Engineer: The target is a TlpA family protein disulfide reductase from an unclassified Streptomyces.

Target sequence: MTGTAIDGRPIAVHDYRGNVLVVNAWASWCGPCRAEARDFSAVNTTLHTRGVRVMGVDTDASGAAGAAFAREHHVTYRSLHDPRTAQLLRIPKRLVSPQGYPYTFIVDRQGRIAAARMGQISRAELTALVEPLL

Starting nanobody, numbered sequentially: QVQLQESGGGLVQAGGSLRLSCAASGNIFSDDSMGWYRQAPGKEREFVASIDSEGYTLYADSVKGRFTISRDNAKNTVYLQMNSLKPEDTAVYYCAVGKPGLFVSPRFVKYWGQGTQVTVSS

Structure prediction before any mutation:
């Protein structure tokens, strides 16, 4: 996955190679996405030294909407802006959920998809999902 | 402590169907996920499908649209309905119980079955 982040700068999944990467598909209008945003930021911060990174995928039509959400909720990680889900569709179709935000998938240190979770995920659940890969 | 028993394998002609079953005995958690992997001769074991406790599913691209995973939580049993079988589907199929969530990597697997042979003739 590669493109422009909601901060306007380039972003790509391959830039995270060597880390366990948590990829979270979200939208600003999604209530459960709002509820979990702090948990993803906490994981991004607290597991950073153990080689865990978080990257969001903002599916809002407007990058401004996603950026405002990230500021309001103090999101600590960068998000790829993917309003037409063109980058999400590059992931094998089995992992794309056209009706279900949020969803999360875990990429291992070698860039391979290792696990996924549909729907809202807690900090404890997310930690358990990355731990086998560290 | 946990034993997985696969059944339903066998020999089938290309285009045919098989249904695999795997019953878990012992103490598995209600939120554990279940799944199927396969290994053809001379190849690494590969992911086929997984299903979480809420019924969400994940499939390998090579089987999506042809295979359907399902589970019966009351019986701790996972099923794999395999339709439109191809010779490339020939492998030993392994049942797996793993950590909550939809797993792909075998690092999330807690228990493996013994395997059941599926052979698809041309």
């Amino acid at each position: 996955m590669t493109g422009t982040a909601i901060d306007g700068r380039p972003i790509a999944v391959h830039d995270y190679r060597g880390n366990v990467l948590v990829v979270n598909a979200w939208a600003s209008w999604c209530g459960p996405c709002r509820a979990e945003a702090r948990d993803f930021s906490a994981v991004n911060t607290t597991l950073h030294t153990r080689g865990v990174r978080v990257m969001g995928v903002d599916t809002d039509a407007s990058g401004a909407a996603g950026a405002a959400f990230a500021r309001e909720h103090h999101v600590t990680y960068r998000s790829l802006h993917d309003p037409r889900t063109a980058q999400l569709l590059r992931i094998p179709k089995r992992l794309v959920s056209p009706q279900g935000y949020p969803y999360t998938f875990i990429v291992d240190r070698q860039g391979r998809i290792a696990a996924a979770r549909m729907g809202q995920i807690s900090r404890a659940e997310l930690t358990a999902l990355v731990e086998p890969l560290l | 402590q946990v034993q997985l028993q696969e059944s339903g394998g066998g020999l089938v002609q290309a285009g045919g169907s098989l249904r695999l079953s795997c019953a878990a005995s012992g103490n598995i958690f209600s939120d554990d996920s279940m799944g199927w992997y396969r290994q053809a001769p001379g190849k690494e074991r590969e992911f086929v499908a997984s299903i979480d406790s809420e019924g969400y599913t994940l499939y390998a691209d090579s089987v999506k649209g042809r295979f359907t995973i399902s589970r019966d939580n009351a019986k701790n049993t996972v099923y794999l309905q395999m339709n439109s079988l191809k010779p490339e589907d020939t492998a030993v199929y392994y049942c797996a119980v793993g950590k909550p969530g939809l797993f792909v990597s075998p690092r999330f697997v807690k228990y493996w079955g013994q395997g059941t042979q599926v052979t698809v003739s041309s």

Analyst: Every structure and binding effect here is computed rather than measured.

Engineer: Quick sanity check on E54R with Y59Q. Binder Glu54 has no lasting contact, and Tyr59 grazes target Arg94, both from CDR2. Gain, loss, or wash?

Analyst: A predicted gain, so this becomes the parent sequence. Arg54 lies against target Arg117 despite their like charges and hydrogen-bonds to the Met118 backbone. Gln59 remains peripheral, and binder Lys64 leaves target Arg94. The new hydrogen bond may help, though neither edit is isolated.

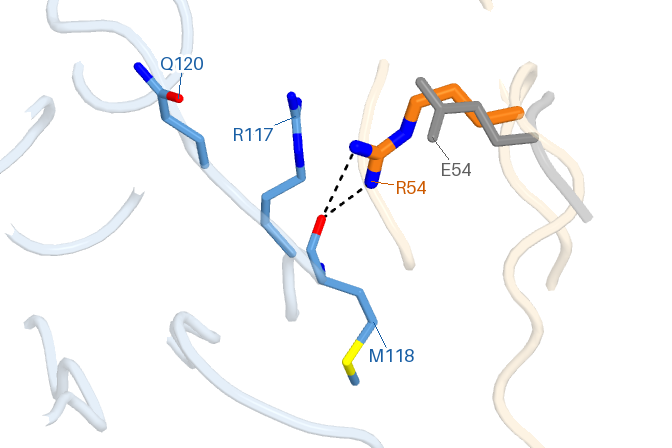
E54R near target Arg117, Met118 and Gln120, with the old side chain gray, the new orange and the target blue. These views use one predicted model apiece and draw its polar contacts as dashes; the discussion ignores those that don't recur across predictions.

Engineer: In CDR3, Lys99 and Arg107 touch target Pro132, while Ser105 shares a backbone hydrogen bond with target Ala114. In what direction, if any, would K99N, S105A and R107I move binding?

Analyst: Downward, in the prediction. Ala105 and Ile107 keep those contacts, but Asn99 loses its own. Any of the three could be responsible.

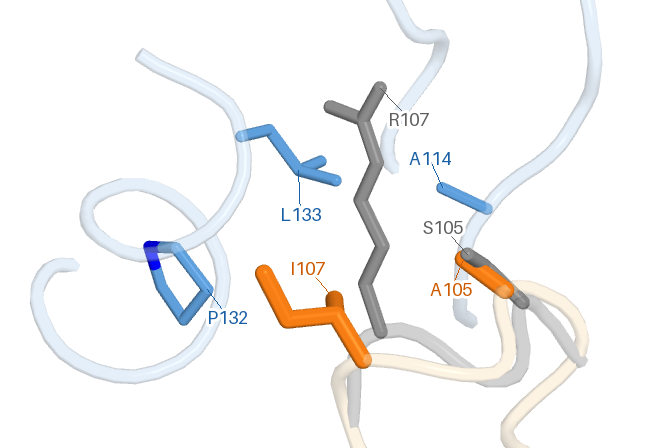
S105A and R107I beside target Ala114, Pro132 and Leu133.

Engineer: Predict the consequence of L102H, R107K and F108G. Leu102 covers target Ala116 and Met118, Arg107 meets Pro132, and Phe108 spans Ala114, Ala115, Leu129, Pro132 and Leu133.

Analyst: Probably much weaker engagement. His102 retains its contacts and Lys107 shifts to target Leu133, but Gly108 only brushes Pro132. Although binder Phe103 gains Ala115 and Leu129, stripping a side chain from this hydrophobic patch is a plausible cost.

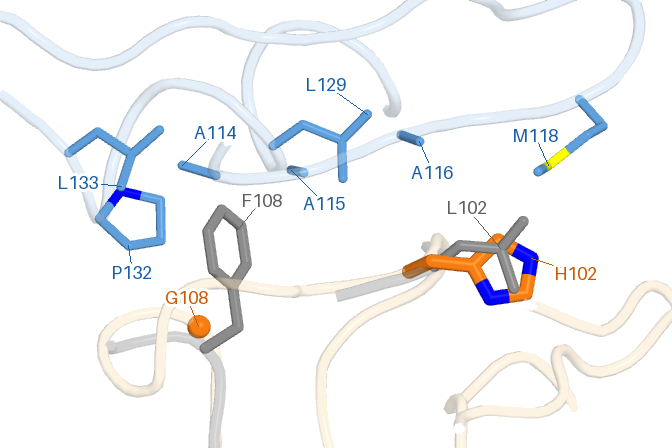
L102H and F108G with target Ala114 to Ala116, Met118, Leu129, Pro132 and Leu133.

Engineer: Leu102 also pairs its backbone with target Ala116. Briefly: L102T alone and binding?

Analyst: It is predicted to impair binding severely, leaving no reliable bound structure. Short, polar threonine presumably cannot cover target Ala116 and Met118 as leucine does.

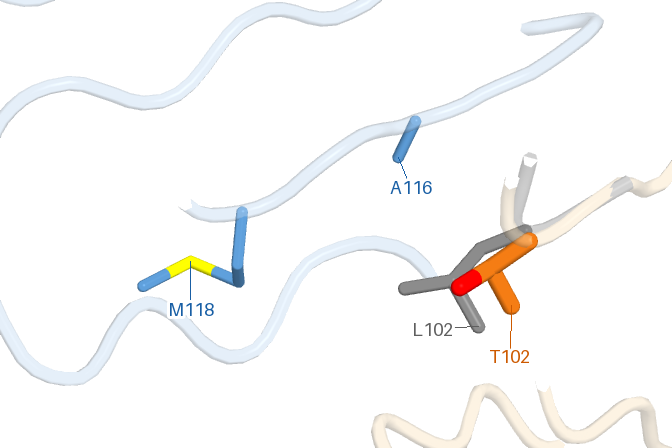
L102T near target Ala116 and Met118.

Engineer: Lys99 rests against target Pro132, and Gly101 skims Ala116 and Leu129. K99T with G101R: gain, loss, or wash?

Analyst: A large predicted loss, with the binder's placement uncertain. Arginine might crowd the space glycine occupies or alter the loop's bend, but the two edits cannot be separated.

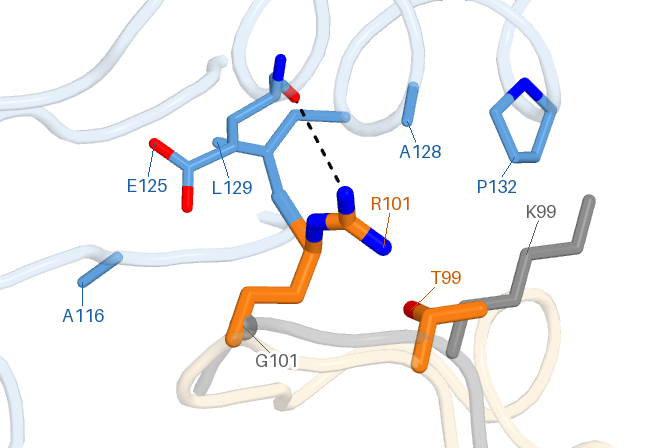
G101R and K99T near target Ala116, Glu125, Ala128, Leu129 and Pro132.

Engineer: Tyr56 in CDR2 contacts target Met118, and Phe103 lightly touches Ala114 and Ala115. Which way would Y56H with F103E move binding?

Analyst: Sharply downward, as modelled. His56 still meets Met118, Glu103 forms a salt bridge with target Arg117, and binder Arg107 hydrogen-bonds to the Pro132 backbone. Those contacts don't explain the drop; a smaller ring at 56 or a charge near nonpolar surface might.

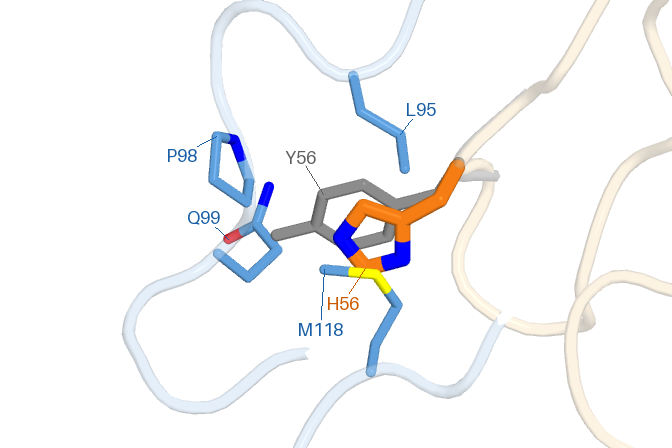
Y56H with target Leu95, Pro98, Gln99 and Met118, the old binder overlaid on the new pose.

Engineer: Ser105 sits against target Ala114, backbone bonded to backbone. Predict the consequence of S105V.

Analyst: Probably weaker engagement. Val105 keeps both interactions, so the contacts offer no explanation. This position may prefer a polar side chain.

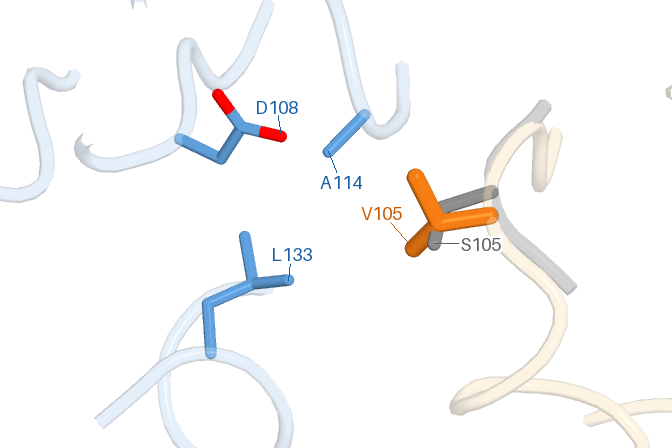
S105V near target Asp108, Ala114 and Leu133.

Engineer: Leu58 in CDR2 nestles against target Leu95 and Val96. Briefly: L58F and binding?

Analyst: The prediction is that it impairs it. Phe58 keeps Leu95 but trades Val96 for Pro92. Binder Arg54 also loses its packing against target Arg117, and Leu102 against Met118, suggesting that the bulkier ring nudges the binder out of position.

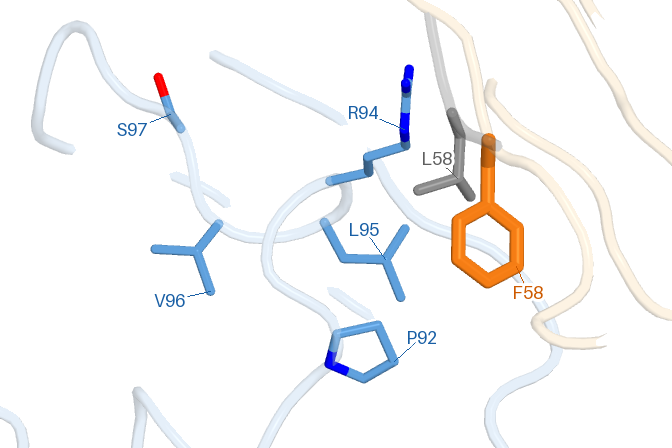
L58F with target Pro92 and Arg94 to Ser97.

Engineer: Arg54 lies along target Arg117 and bonds to the Met118 backbone. Is R54I a gain, loss, or wash?

Analyst: A large computed loss. Ile54 makes no lasting contact, and binder Leu102 slips off target Met118. Isoleucine lacks arginine's reach and hydrogen-bond donors, which probably matter here.

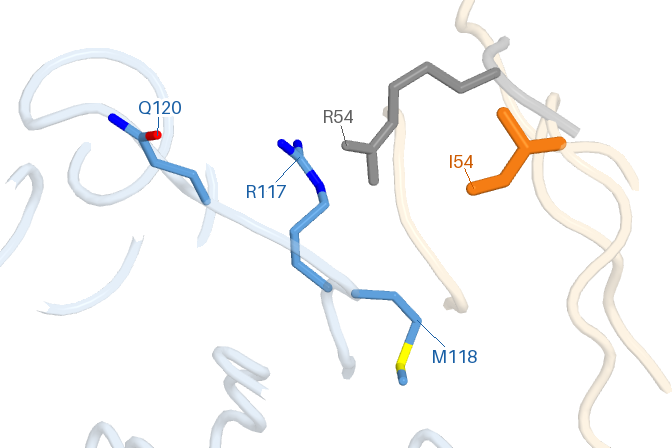
R54I near target Arg117, Met118 and Gln120.

Engineer: In what direction would R54T, replacing that same arginine beside target Arg117 and Met118, move binding?

Analyst: Downward in the model, though less than with isoleucine. Thr54 also fails to hold any contact. Polarity alone seems insufficient without the length to reach the target backbone.

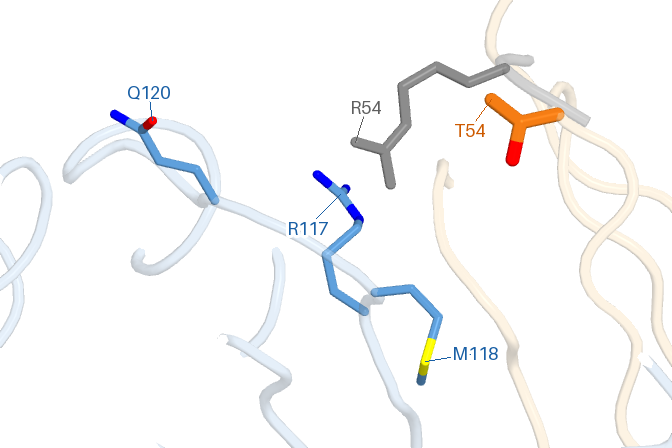
R54T near target Arg117, Met118 and Gln120.

Engineer: Return to Ser105, paired with target Ala114, and predict the consequence of S105K.

Analyst: Probably far weaker engagement. Lys105 keeps the backbone bond and forms a salt bridge with target Asp108, while binder Arg107 bonds to the Pro132 backbone. However, the lysine also approaches target Arg112, and repulsion or crowding may outweigh those additions.

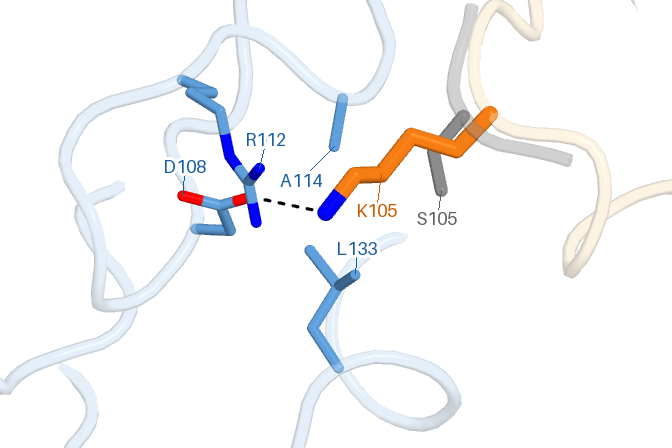
S105K among target Asp108, Arg112, Ala114 and Leu133.

Engineer: Gln59 is marginally in contact with target Arg94 and Leu95, Pro100 with Leu129, and Phe103 with Ala114 and Ala115. Briefly: Q59A, P100V and F103Y?

Analyst: They impair predicted binding. Val100 engages target Glu125 and Leu129, binder Arg54 adds a bond to the Gln120 backbone, and Ala59 and Tyr103 stay marginal. The added contacts don't account for this; losing proline's rigidity is one possibility.

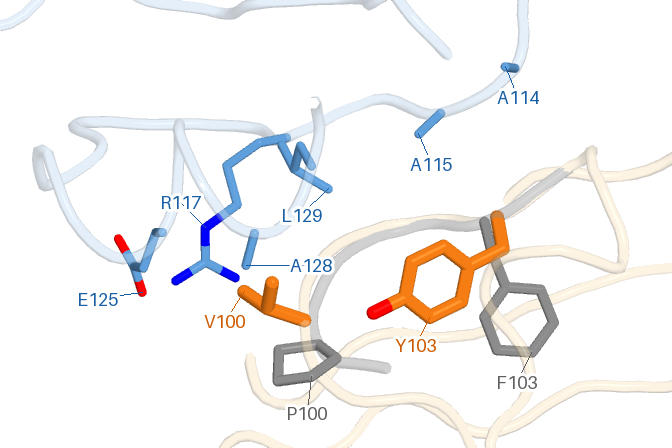
P100V and F103Y near target Ala114, Ala115, Glu125 and Leu129.

Engineer: Arg54 and Tyr56 both contact target Met118, and Ser105 pairs with Ala114. R54S, Y56D and S105T: gain, loss, or wash?

Analyst: A heavy predicted loss, without a dependable complex. Shortening residue 54 already hurts on its own, and replacing an aromatic ring with a charge beside methionine may compound that.

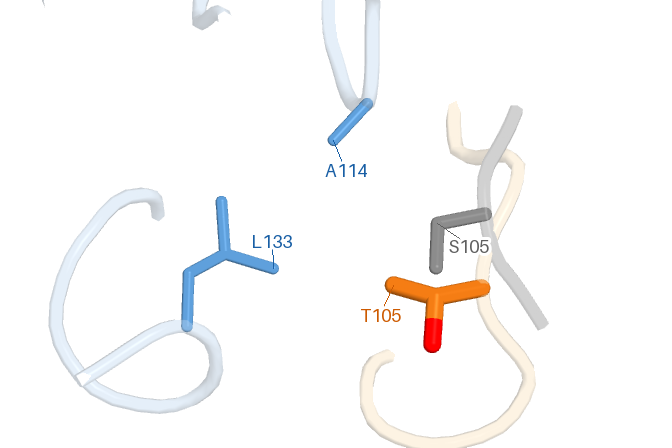
S105T beside target Ala114 and Leu133.

Engineer: Gln59 grazes target Arg94 and Leu95, Phe103 grazes Ala114 and Ala115, and Phe108 bridges those alanines to the helix bearing Leu129, Pro132 and Leu133. Where would Q59W, F103P and F108L move binding?

Analyst: Upward, by prediction, making this the parent sequence. Trp59 lies against target Arg94 and hydrogen-bonds to it through its own backbone. Pro103 stays marginal, and Leu108 keeps only Leu129 and Pro132. Binder Lys99 gains target Ala128 and Arg107 gains Leu133, while Arg54 loses its packing against Arg117. Better CDR2 contact or a stiffer CDR3 could contribute, but no edit earns individual credit.

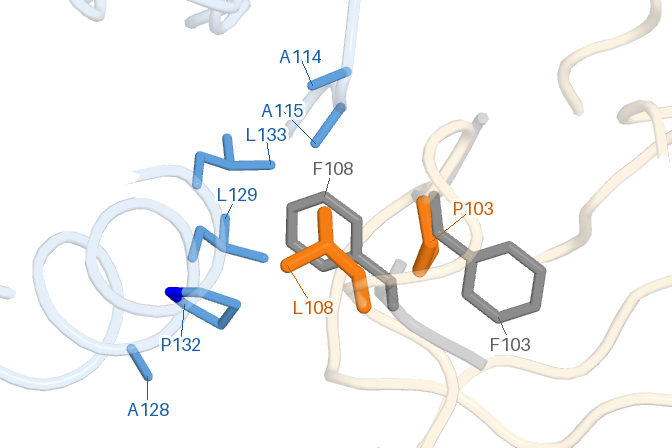
F108L and F103P near target Ala114, Ala115, Leu129, Pro132 and Leu133.

Engineer: Leu58 now touches target Arg94 and Leu95, and Pro103 skims Ala114 and Ala115. Predict the consequence of L58R with P103L.

Analyst: Probably much weaker engagement, with no trustworthy pose. Arg58 would bring positive charge toward target Arg94, and Leu103 might loosen the loop. Either could be the cause.

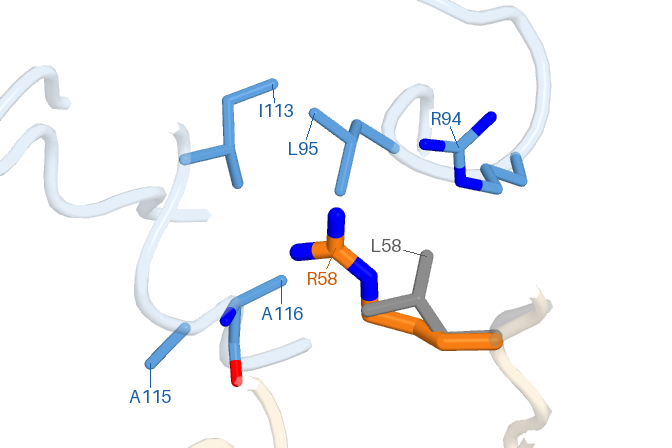
L58R near target Arg94, Leu95 and Ile113, the mutant overlaid on the earlier pose.

Engineer: Lys99 currently rests on target Ala128 and Leu129. Briefly: K99P and binding?

Analyst: It improves predicted binding and joins the parent sequence. Pro99 touches only target Leu129. Binder Leu108 gains Leu133, while Arg107 stops resting against Pro132. Proline may hold CDR3 in a shape that suits this helix.

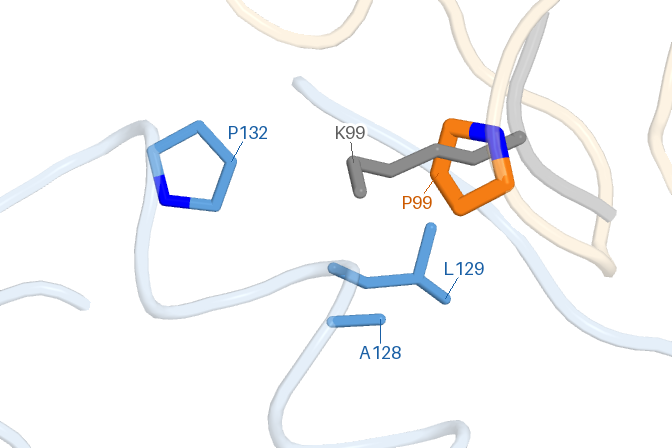
K99P beside target Ala128, Leu129 and Pro132.

Engineer: Ser105 still pairs with target Ala114. Quick sanity check on S105N: gain, loss, or wash?

Analyst: A predicted wash, so serine stays. Asn105 keeps the pairing, hydrogen-bonds to target Asp108 and touches Leu133, while binder Arg107 loses its contact with Leu133. Compact, neutral, polar asparagine seems tolerated where valine and lysine are not.

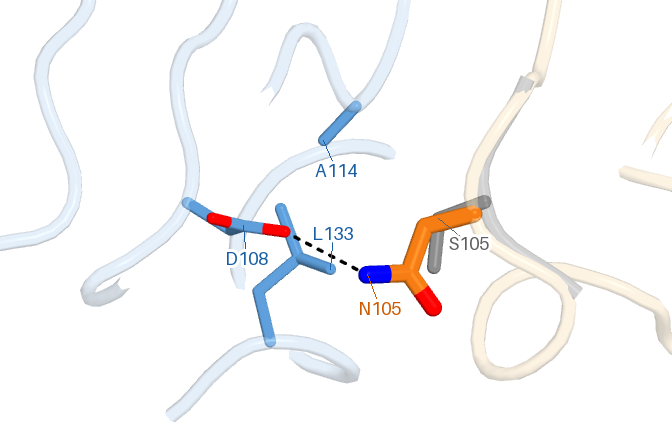
S105N with target Asp108, Ala114 and Leu133.

Engineer: Leu102 covers target Ala116 and Met118, and Leu108 covers Leu129, Pro132 and Leu133. In what direction would L102K with L108R move binding?

Analyst: Steeply downward in the prediction, and no convincing complex emerges. Both edits put charges against hydrophobic surface, where shedding water is likely to be costly.

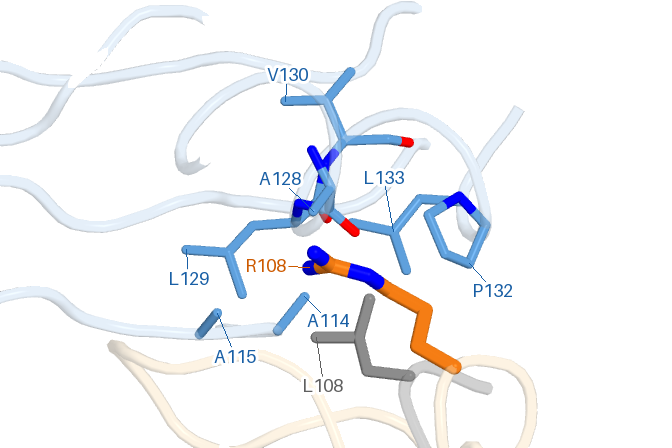
L108R near target Leu129, Pro132 and Leu133, the mutant overlaid on the earlier pose.

Engineer: Which design comes out best overall?

Analyst: The parent sequence carrying E54R, Y59W, K99P, F103P and F108L relative to the start. It is predicted to bind far better than the starting nanobody, with a confidently modelled interface.

Final sequence: QVQLQESGGGLVQAGGSLRLSCAASGNIFSDDSMGWYRQAPGKEREFVASIDSRGYTLWADSVKGRFTISRDNAKNTVYLQMNSLKPEDTAVYYCAVGPPGLPVSPRLVKYWGQGTQVTVSS

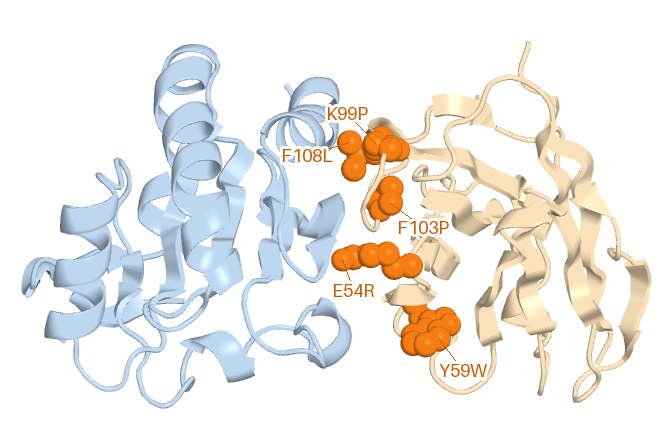
The final complex, with the target pale blue, the binder pale orange and side chains that differ from the start as orange spheres.

Engineer: What does this target want from a binder?

Analyst: The predictions favor a CDR3 that pairs with the target's strand, using the backbone of Leu102 against Ala116 and those of Val104 and Ser105 against Ala114. They favor leucine at 102, a small neutral polar residue at 105, and a hydrophobic side chain at 108 over target Leu129, Pro132 and Leu133. Proline helps at 99, and the best design also has it at 100 and 103.

Around CDR2, they favor long Arg54 reaching the target's Met118 backbone and Leu58 against Leu95. The best design also places Tyr56 on target Met118, with Trp59 and a salt bridge from framework Asp61 holding target Arg94.

They disfavor shortening 54, enlarging 58, placing valine or lysine at 105, and putting polar or charged side chains on the hydrophobic patches. A new salt bridge is no guarantee, since the mutants that gain one here are predicted to bind far worse.